# Editing a nanobody against ribonuclease VapC

The target is ribonuclease VapC from Clostridia, or possibly one domain of it.

Target sequence: MAFLIDTCVLIDHLTGRLPSDASTWLEQVVTSGMAATSVIVYHELLFGARTEKARAAVEELLQAWSILPVDRQVARRAAEIRRDQAAQGRTLGMADCLIAATAELKGLKVVTANVEDFPSVEVVFPGGPAGGSSR

Starting nanobody: QVQLVESGGGLVQAGGSLRLSCAASGSISSTNIMGWYRQAPGKQRELVAAITSEGSTNYADSVKGRFTISRDNAKNTVYLQMNSLKPGDTAVYYCNLAAALGGIGSLYWGQGTQVTVSS

Co-folded model of the target and the binder:
Amino acid sequence: MAFLIDTCVLIDHLTGRLPSDASTWLEQVVTSGMAATSVIVYHELLFGARTEKARAAVEELLQAWSILPVDRQVARRAAEIRRDQAAQGRTLGMADCLIAATAELKGLKVVTANVEDFPSVEVVFPGGPAGGSSR
Amino acid sequence: QVQLVESGGGLVQAGGSLRLSCAASGSISSTNIMGWYRQAPGKQRELVAAITSEGSTNYADSVKGRFTISRDNAKNTVYLQMNSLKPGDTAVYYCNLAAALGGIGSLYWGQGTQVTVSS
Repeated sequence: MAFLIDTCVLIDHLTGRLPSDASTWLEQVVTSGMAATSVIVYHELLFGARTEKARAAVEELLQAWSILPVDRQVARRAAEIRRDQAAQGRTLGMADCLIAATAELKGLKVVTANVEDFPSVEVVFPGGPAGGSSR
Repeated sequence: QVQLVESGGGLVQAGGSLRLSCAASGSISSTNIMGWYRQAPGKQRELVAAITSEGSTNYADSVKGRFTISRDNAKNTVYLQMNSLKPGDTAVYYCNLAAALGGIGSLYWGQGTQVTVSS
């Protein structure tokens, strides 16, 4: 495993909003067997899918994916991350802390457009120069 | 930009061995995946083996126990040791790099190297 894919990236992939280069990169990472997501991300995708067709698309997308569980070790580490970030004045949600802890304990980089949600781990944009535009 | 240069392909008799190499040059992210894919005539390209910059590996079922992927991070070079070769291993072997250059996902392919296994 190399990458843990966050909810926002999978939503954009399912809805066709990822640029073609980012979508191709993601598909190649999955084909290599090195992509994972979290059971937390799986929950968020299914909850956000408002129709049976959308939920079926989520299941079809993820049927070949590694969906990493939250065990006692992940839950403990997520609580530490959440407490440490709160002490620094940053209020993170439980879901993001569980995702971050999963990535940290598995040595994975988080693929996300929401860099600010994952201050404790290395993050990767899915593709394209979203933050690289000149002013 | 990244360039991938493959070497080590050739003709070998069944039961023999080959070692493929792929050197990546240019700016390469610390987190990346290098791998070998193969395509036989009339077939789709398929994964053979992949390895992360941290050393985690994945193998196609058809090559487990016979092929070994390894890498030298100092040289940005991936190797495929191919033992107990069979005629069904005949294909063009492509090196692939899935990188996160500057925090952005990037994908690169080599030109391919022919492996031919005679019976």

The site includes a helical stretch of the target from Asp21 to Ser32, strand residues Phe3 and Lys109, and loops around Met34 and Val124 to Gly127. All structures and outcomes here are computed, and none is measured.

Each round makes an edit to the incumbent, the best binder so far.

## Round 1: G102Y

Does G102Y reduce the binder's predicted hold on the target?

Yes, greatly. Neither glycine nor tyrosine at this CDR3 position makes steady contact with the target, so the contacts do not explain the loss. The loop may need a backbone shape that glycine adopts more easily. Gly102 stays.

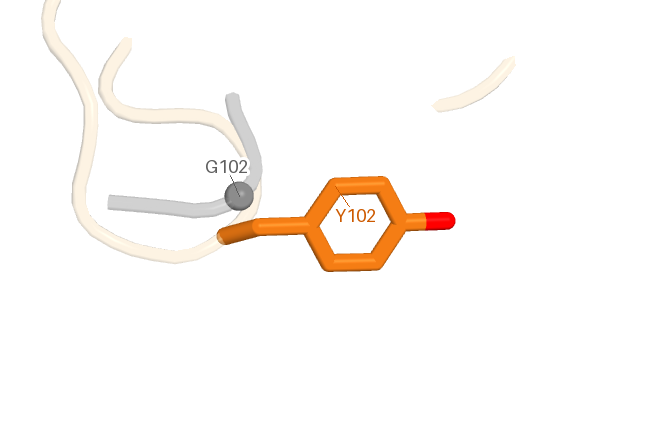
G102Y, with the old side chain gray and the new one orange; target residues, blue in close-ups, are too distant to be drawn here. These views use one predicted model apiece and draw its polar contacts as dashes; the text goes by what most predictions agree on, which may be fewer bonds.

## Round 2: N96K

If N96K is made, would you expect a stronger or weaker binder?

Much weaker, by prediction. The binder's Asn96, in CDR3, rests against target Gln28, whereas the lysine variant cannot be placed reliably on the target. A long, charged side chain may not fit so near the helix. Asn96 is retained.

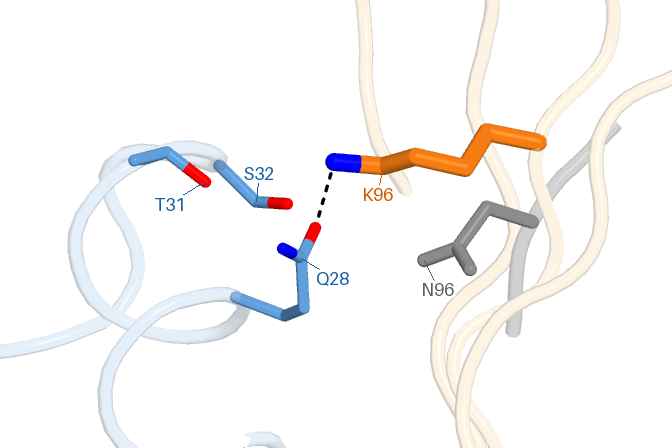
N96K with target Gln28, Thr31 and Ser32.

## Round 3: L107V

Judge the L107V variant: does modelled binding drop?

No, it climbs. Like leucine, valine at this CDR3 position lies against target Thr24 and Gln28, but the binder shifts. Its Glu54 gains a salt bridge to target Lys109, its Ala98 meets Gln28, and its Gly103 switches backbone hydrogen bonding from Phe125 to Gly128. Binder Ile33 and Ala100 lose target Ala2 and Val124, respectively.

The shorter side chain plausibly lets the whole interface settle better. L107V joins the incumbent.

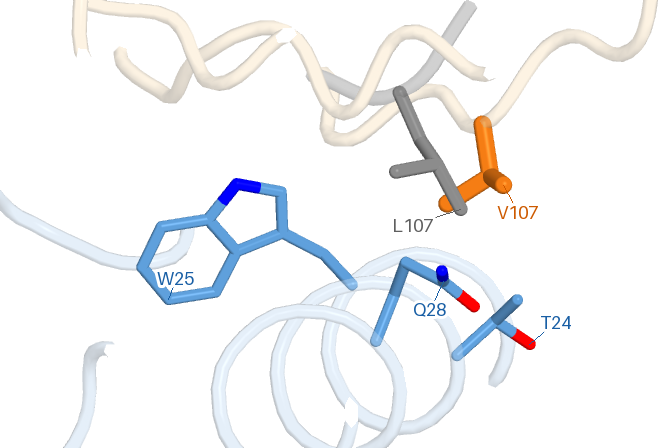
L107V with target Thr24, Trp25 and Gln28.

## Round 4: N58S

Does N58S loosen the computed grip on the target?

Yes, sharply. In CDR2, Asn58 hydrogen-bonds to the backbone of target Ser32, while serine only grazes that residue and is probably too short to keep the bond. Binder Asn96 also loses its packing against target Gln28, and binder Gly103 its bond to Gly128. Asn58 stays.

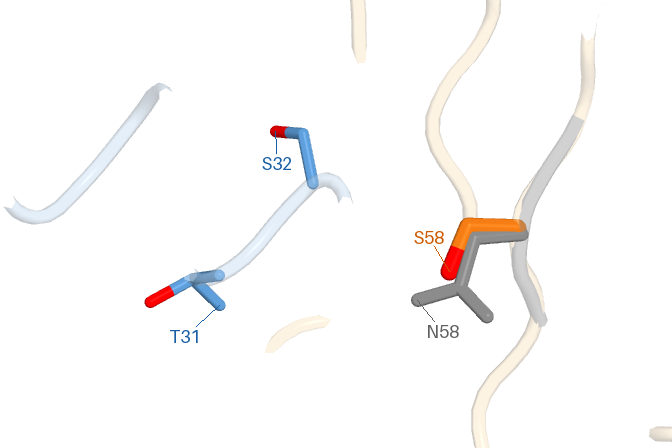
N58S with target Thr31 and Ser32, the old binder overlaid on the new pose.

## Round 5: E54D

With E54D, would you call the predicted binding stronger or weaker?

Neither; it is comparable to before. Both acids at this CDR2 position form a salt bridge with target Lys109, which suggests that the pairing tolerates a shorter side chain. Binder Ala100 picks up target Trp25 without evident benefit. The incumbent keeps Glu54.

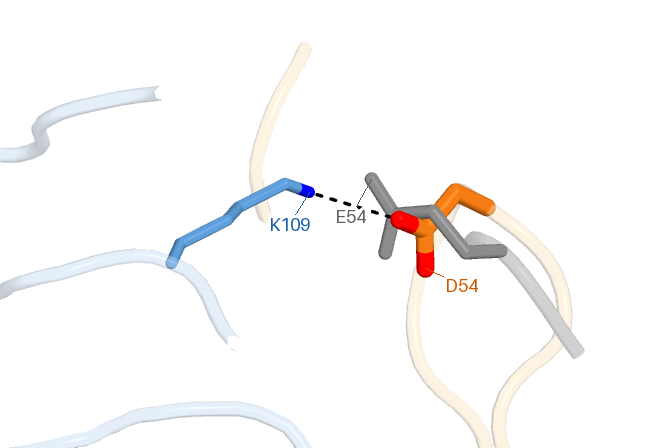
E54D with target Lys109.

## Round 6: V107G

Consider V107G: does computed binding drop?

Yes, steeply. Binder Val107 sits against target Thr24 and Gln28, and with glycine no dependable bound arrangement emerges. Since valine improves on leucine, the position seems to favor a compact side chain that still fills the space against the helix. Val107 remains.

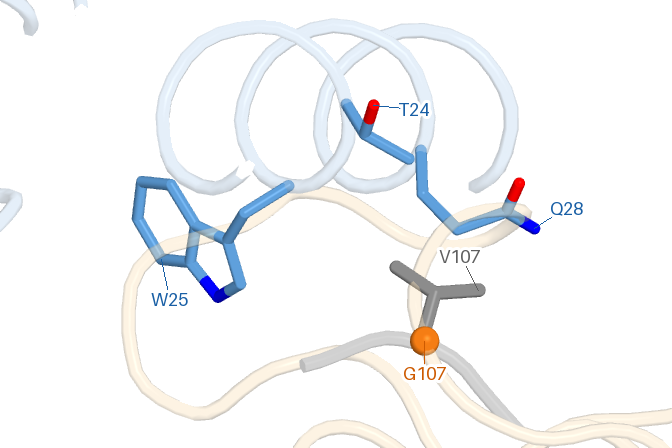
V107G overlaid on the earlier design's pose, with target Thr24, Trp25 and Gln28.

## Round 7: S56V

Is S56V predicted to reduce the binder's hold?

No, the modelled hold becomes firmer. Serine and valine at this CDR2 position both merely brush target Met1 and Met34. Elsewhere, binder Gly105 gains a backbone hydrogen bond with target Pro126. Valine may suit the nonpolar methionines better, though such light contact leaves the cause uncertain. S56V is carried forward.

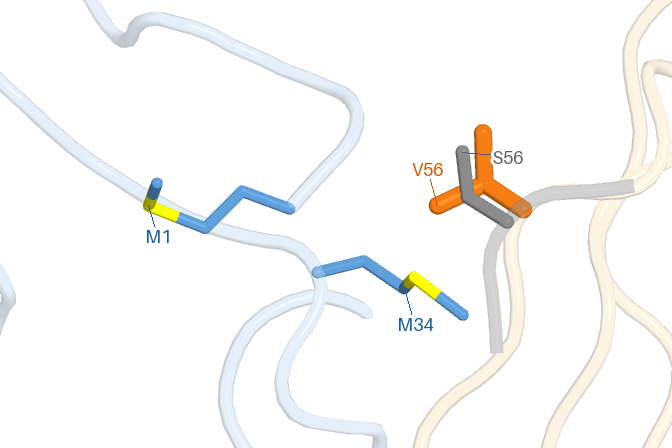
S56V with target Met1 and Met34.

## Round 8: I51M

If I51M is made, is the binder stronger or weaker?

Neither; predicted binding is about the same. Either side chain at this CDR2 position makes only glancing contact with target Met34, so the swap probably matters little to the interface. The bond between binder Gly105 and target Pro126 disappears at no clear cost. Ile51 stays.

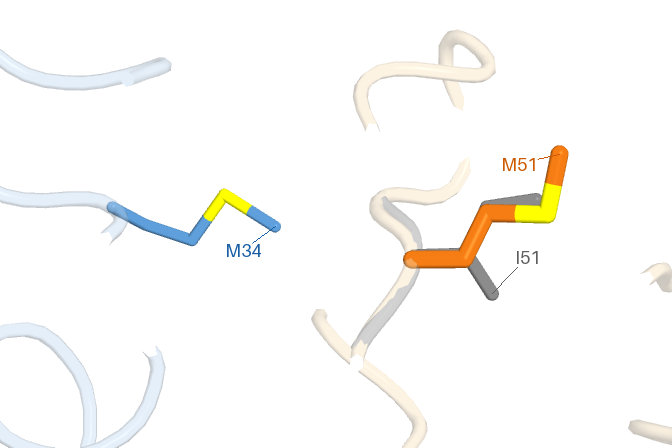
I51M with target Met34.

## Round 9: A100L

Judge A100L: does predicted binding fall?

No, it rises. In CDR3, Ala100 contacts target Trp25, and leucine extends that contact to Val124 and Pro126. Covering more of this hydrophobic patch is the likely benefit.

Binder Asn58 also gains packing against target Gly33, and the backbone of binder Gly105 bonds to Asp21. In exchange, binder Thr31 loses its packing against Phe3 and its hydrogen bond to Lys109, and binder Ala99 loses its backbone bond to Trp25. A100L enters the incumbent.

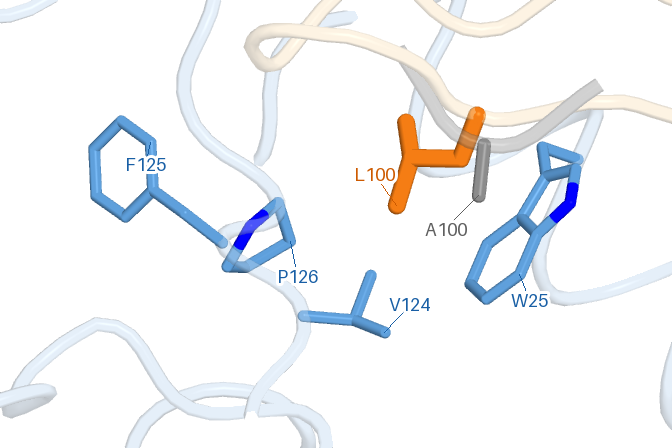
A100L with target Trp25, Val124, Phe125 and Pro126.

## Round 10: L101A

Does L101A weaken the modelled hold?

No, the hold is essentially unaffected. Neither leucine nor alanine at this CDR3 position engages the target consistently, so there is probably little to lose. Binder Thr31 regains its bond to target Lys109, while binder Asn58 leaves Gly33. Leu101 is kept.

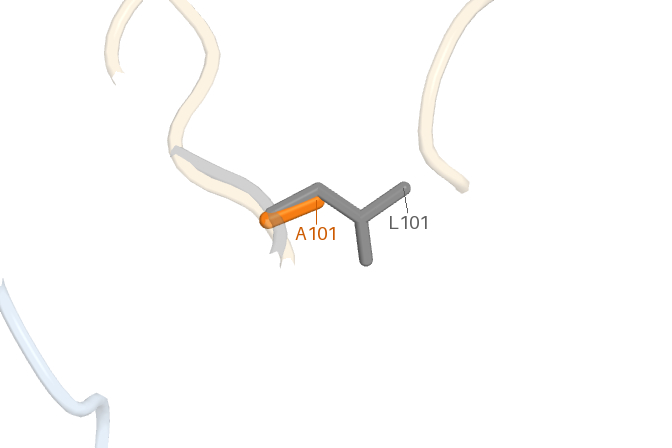
L101A, with no target residue near enough to draw.

## Round 11: T31D

Would you expect T31D to give a stronger or weaker binder?

Neither; computed binding is comparable. In CDR1, Thr31 only skims target Lys109, whereas aspartate forms a salt bridge with it. Binder Asn58 loses contact with target Gly33. The new bridge may only repay the cost of stripping water from the charge, especially as binder Glu54 already pairs with that lysine. Thr31 stays.

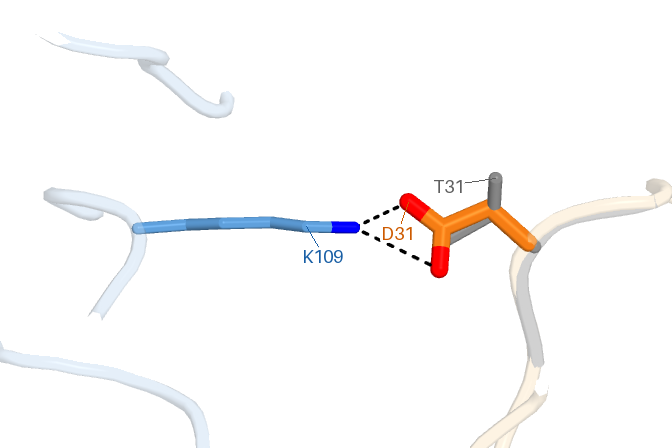
T31D with target Lys109.

## Round 12: I104V

Assess I104V: does predicted binding drop?

No, it holds steady. Both residues at this CDR3 position hardly reach target Asp21, so the missing carbon likely contributes little. Binder Thr31 regains target Phe3, while binder Asn58 loses Gly33 and binder Gly105 its bond to Asp21. Ile104 remains.

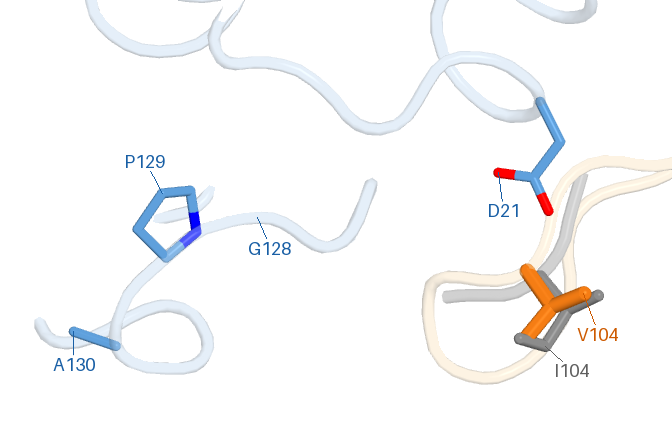
I104V with target Asp21, Gly128, Pro129 and Ala130.

## Round 13: I33Q

Does I33Q reduce how well the binder is expected to hold on?

Yes, by a wide margin. In CDR1, Ile33 nestles against target Phe3, Val29 and Met34, while the glutamine variant has no trustworthy placement. A polar amide is presumably a poor match for this hydrophobic cluster. Ile33 stays.

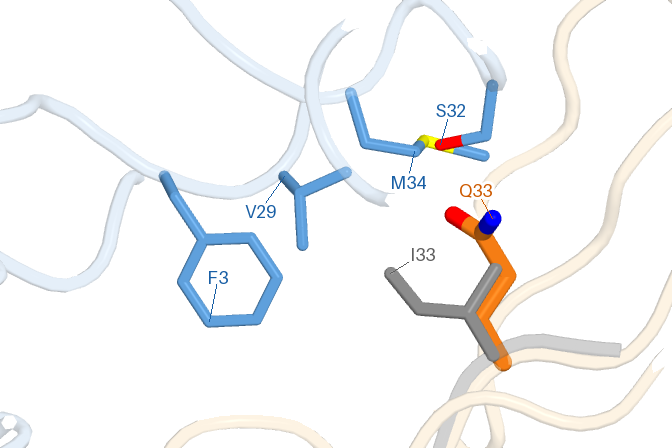
I33Q overlaid on the earlier design's pose, with target Phe3, Val29, Ser32 and Met34.

## Round 14: G103L

If G103L is made, would you call the result stronger or weaker?

Weaker, as modelled. In CDR3, Gly103 lightly touches target Asp21 and Phe125 to Gly127. Leucine presses against Gly127 and Gly128, and binder Thr31 regains Phe3. However, binder Ala50 and Leu100 lose target Ser32 and Val124, respectively, and binder Gly105 loses its bond to Asp21. The added bulk seems to displace more useful contacts. Gly103 is retained.

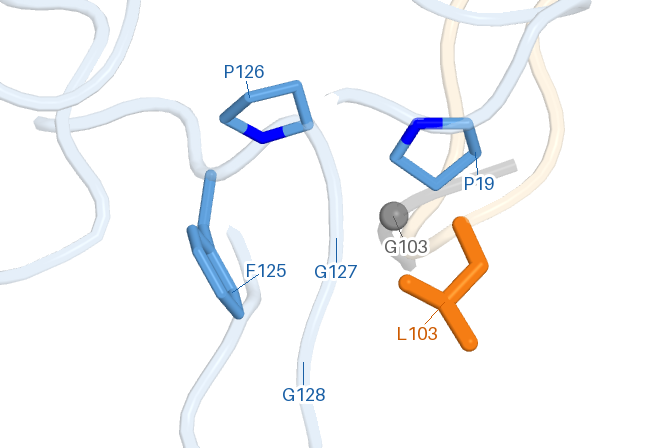
G103L with target Pro19 and Phe125 to Gly128.

## Round 15: I33W

Judge the I33W variant: does computed binding drop?

Yes, it drops a long way. Tryptophan keeps isoleucine's target partners Phe3, Val29 and Met34, adds Trp25, Gln28 and Ser32, and hydrogen-bonds to Ser32. Binder Thr31 gains target Phe3, and binder Tyr37 bonds to the target's Thr31.

Yet binder Ala50, Ala98 and Gly105 lose their respective links to target Ser32, Gln28 and Asp21. The large ring may wedge the surrounding surfaces apart. The incumbent keeps Ile33.

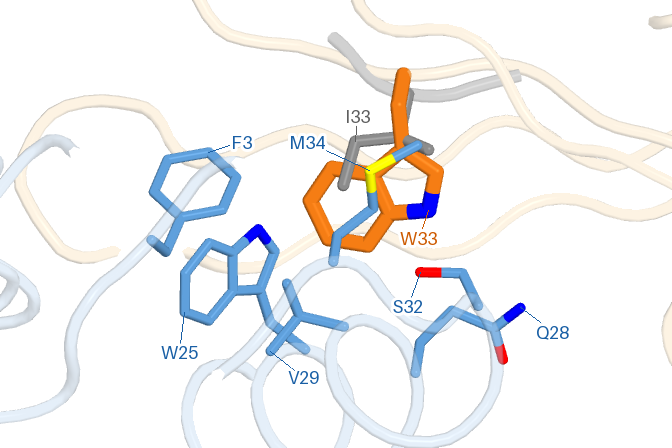
I33W with target Phe3, Trp25, Gln28, Val29, Ser32 and Met34.

## The resulting design

The best design is L107V/S56V/A100L. It is predicted to bind far better than the starting nanobody, and its interface is modelled with confidence.

Final sequence: QVQLVESGGGLVQAGGSLRLSCAASGSISSTNIMGWYRQAPGKQRELVAAITSEGVTNYADSVKGRFTISRDNAKNTVYLQMNSLKPGDTAVYYCNLAALLGGIGSVYWGQGTQVTVSS

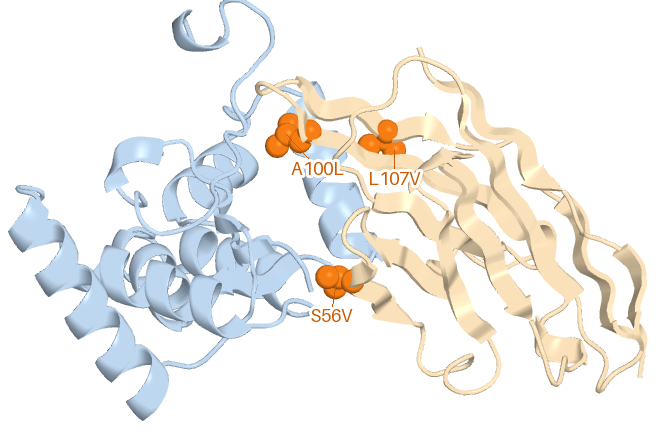
The final complex, with the target pale blue, the binder pale orange and the L107V/S56V/A100L side chains as orange spheres.

## What this target wants from a binder

The predictions favor hydrophobic side chains sized to their sites: binder Ile33 against target Phe3, Val29 and Met34; binder Leu100 across Trp25, Val124 and Pro126; and binder Val107 against Thr24 and Gln28. Valine is also preferred to serine at binder position 56, for less clear reasons.

Among the binder's polar residues, they favor Asn58, which reaches the backbone of target Ser32, and Asn96, which joins binder Tyr37 in hydrogen bonding to target Gln28. Either acid serves at position 54, opposite target Lys109. Binder Leu47, Ala50, Thr52 and Ala98 supply further packing, though no edit tests them.

The predictions argue against glutamine or tryptophan at binder position 33, serine at 58, lysine at 96, glycine at 107, and bulky replacements for Gly102 or Gly103. They favor added contact where it fits the surrounding interface, and an extra salt bridge or a larger side chain does not by itself promise a gain.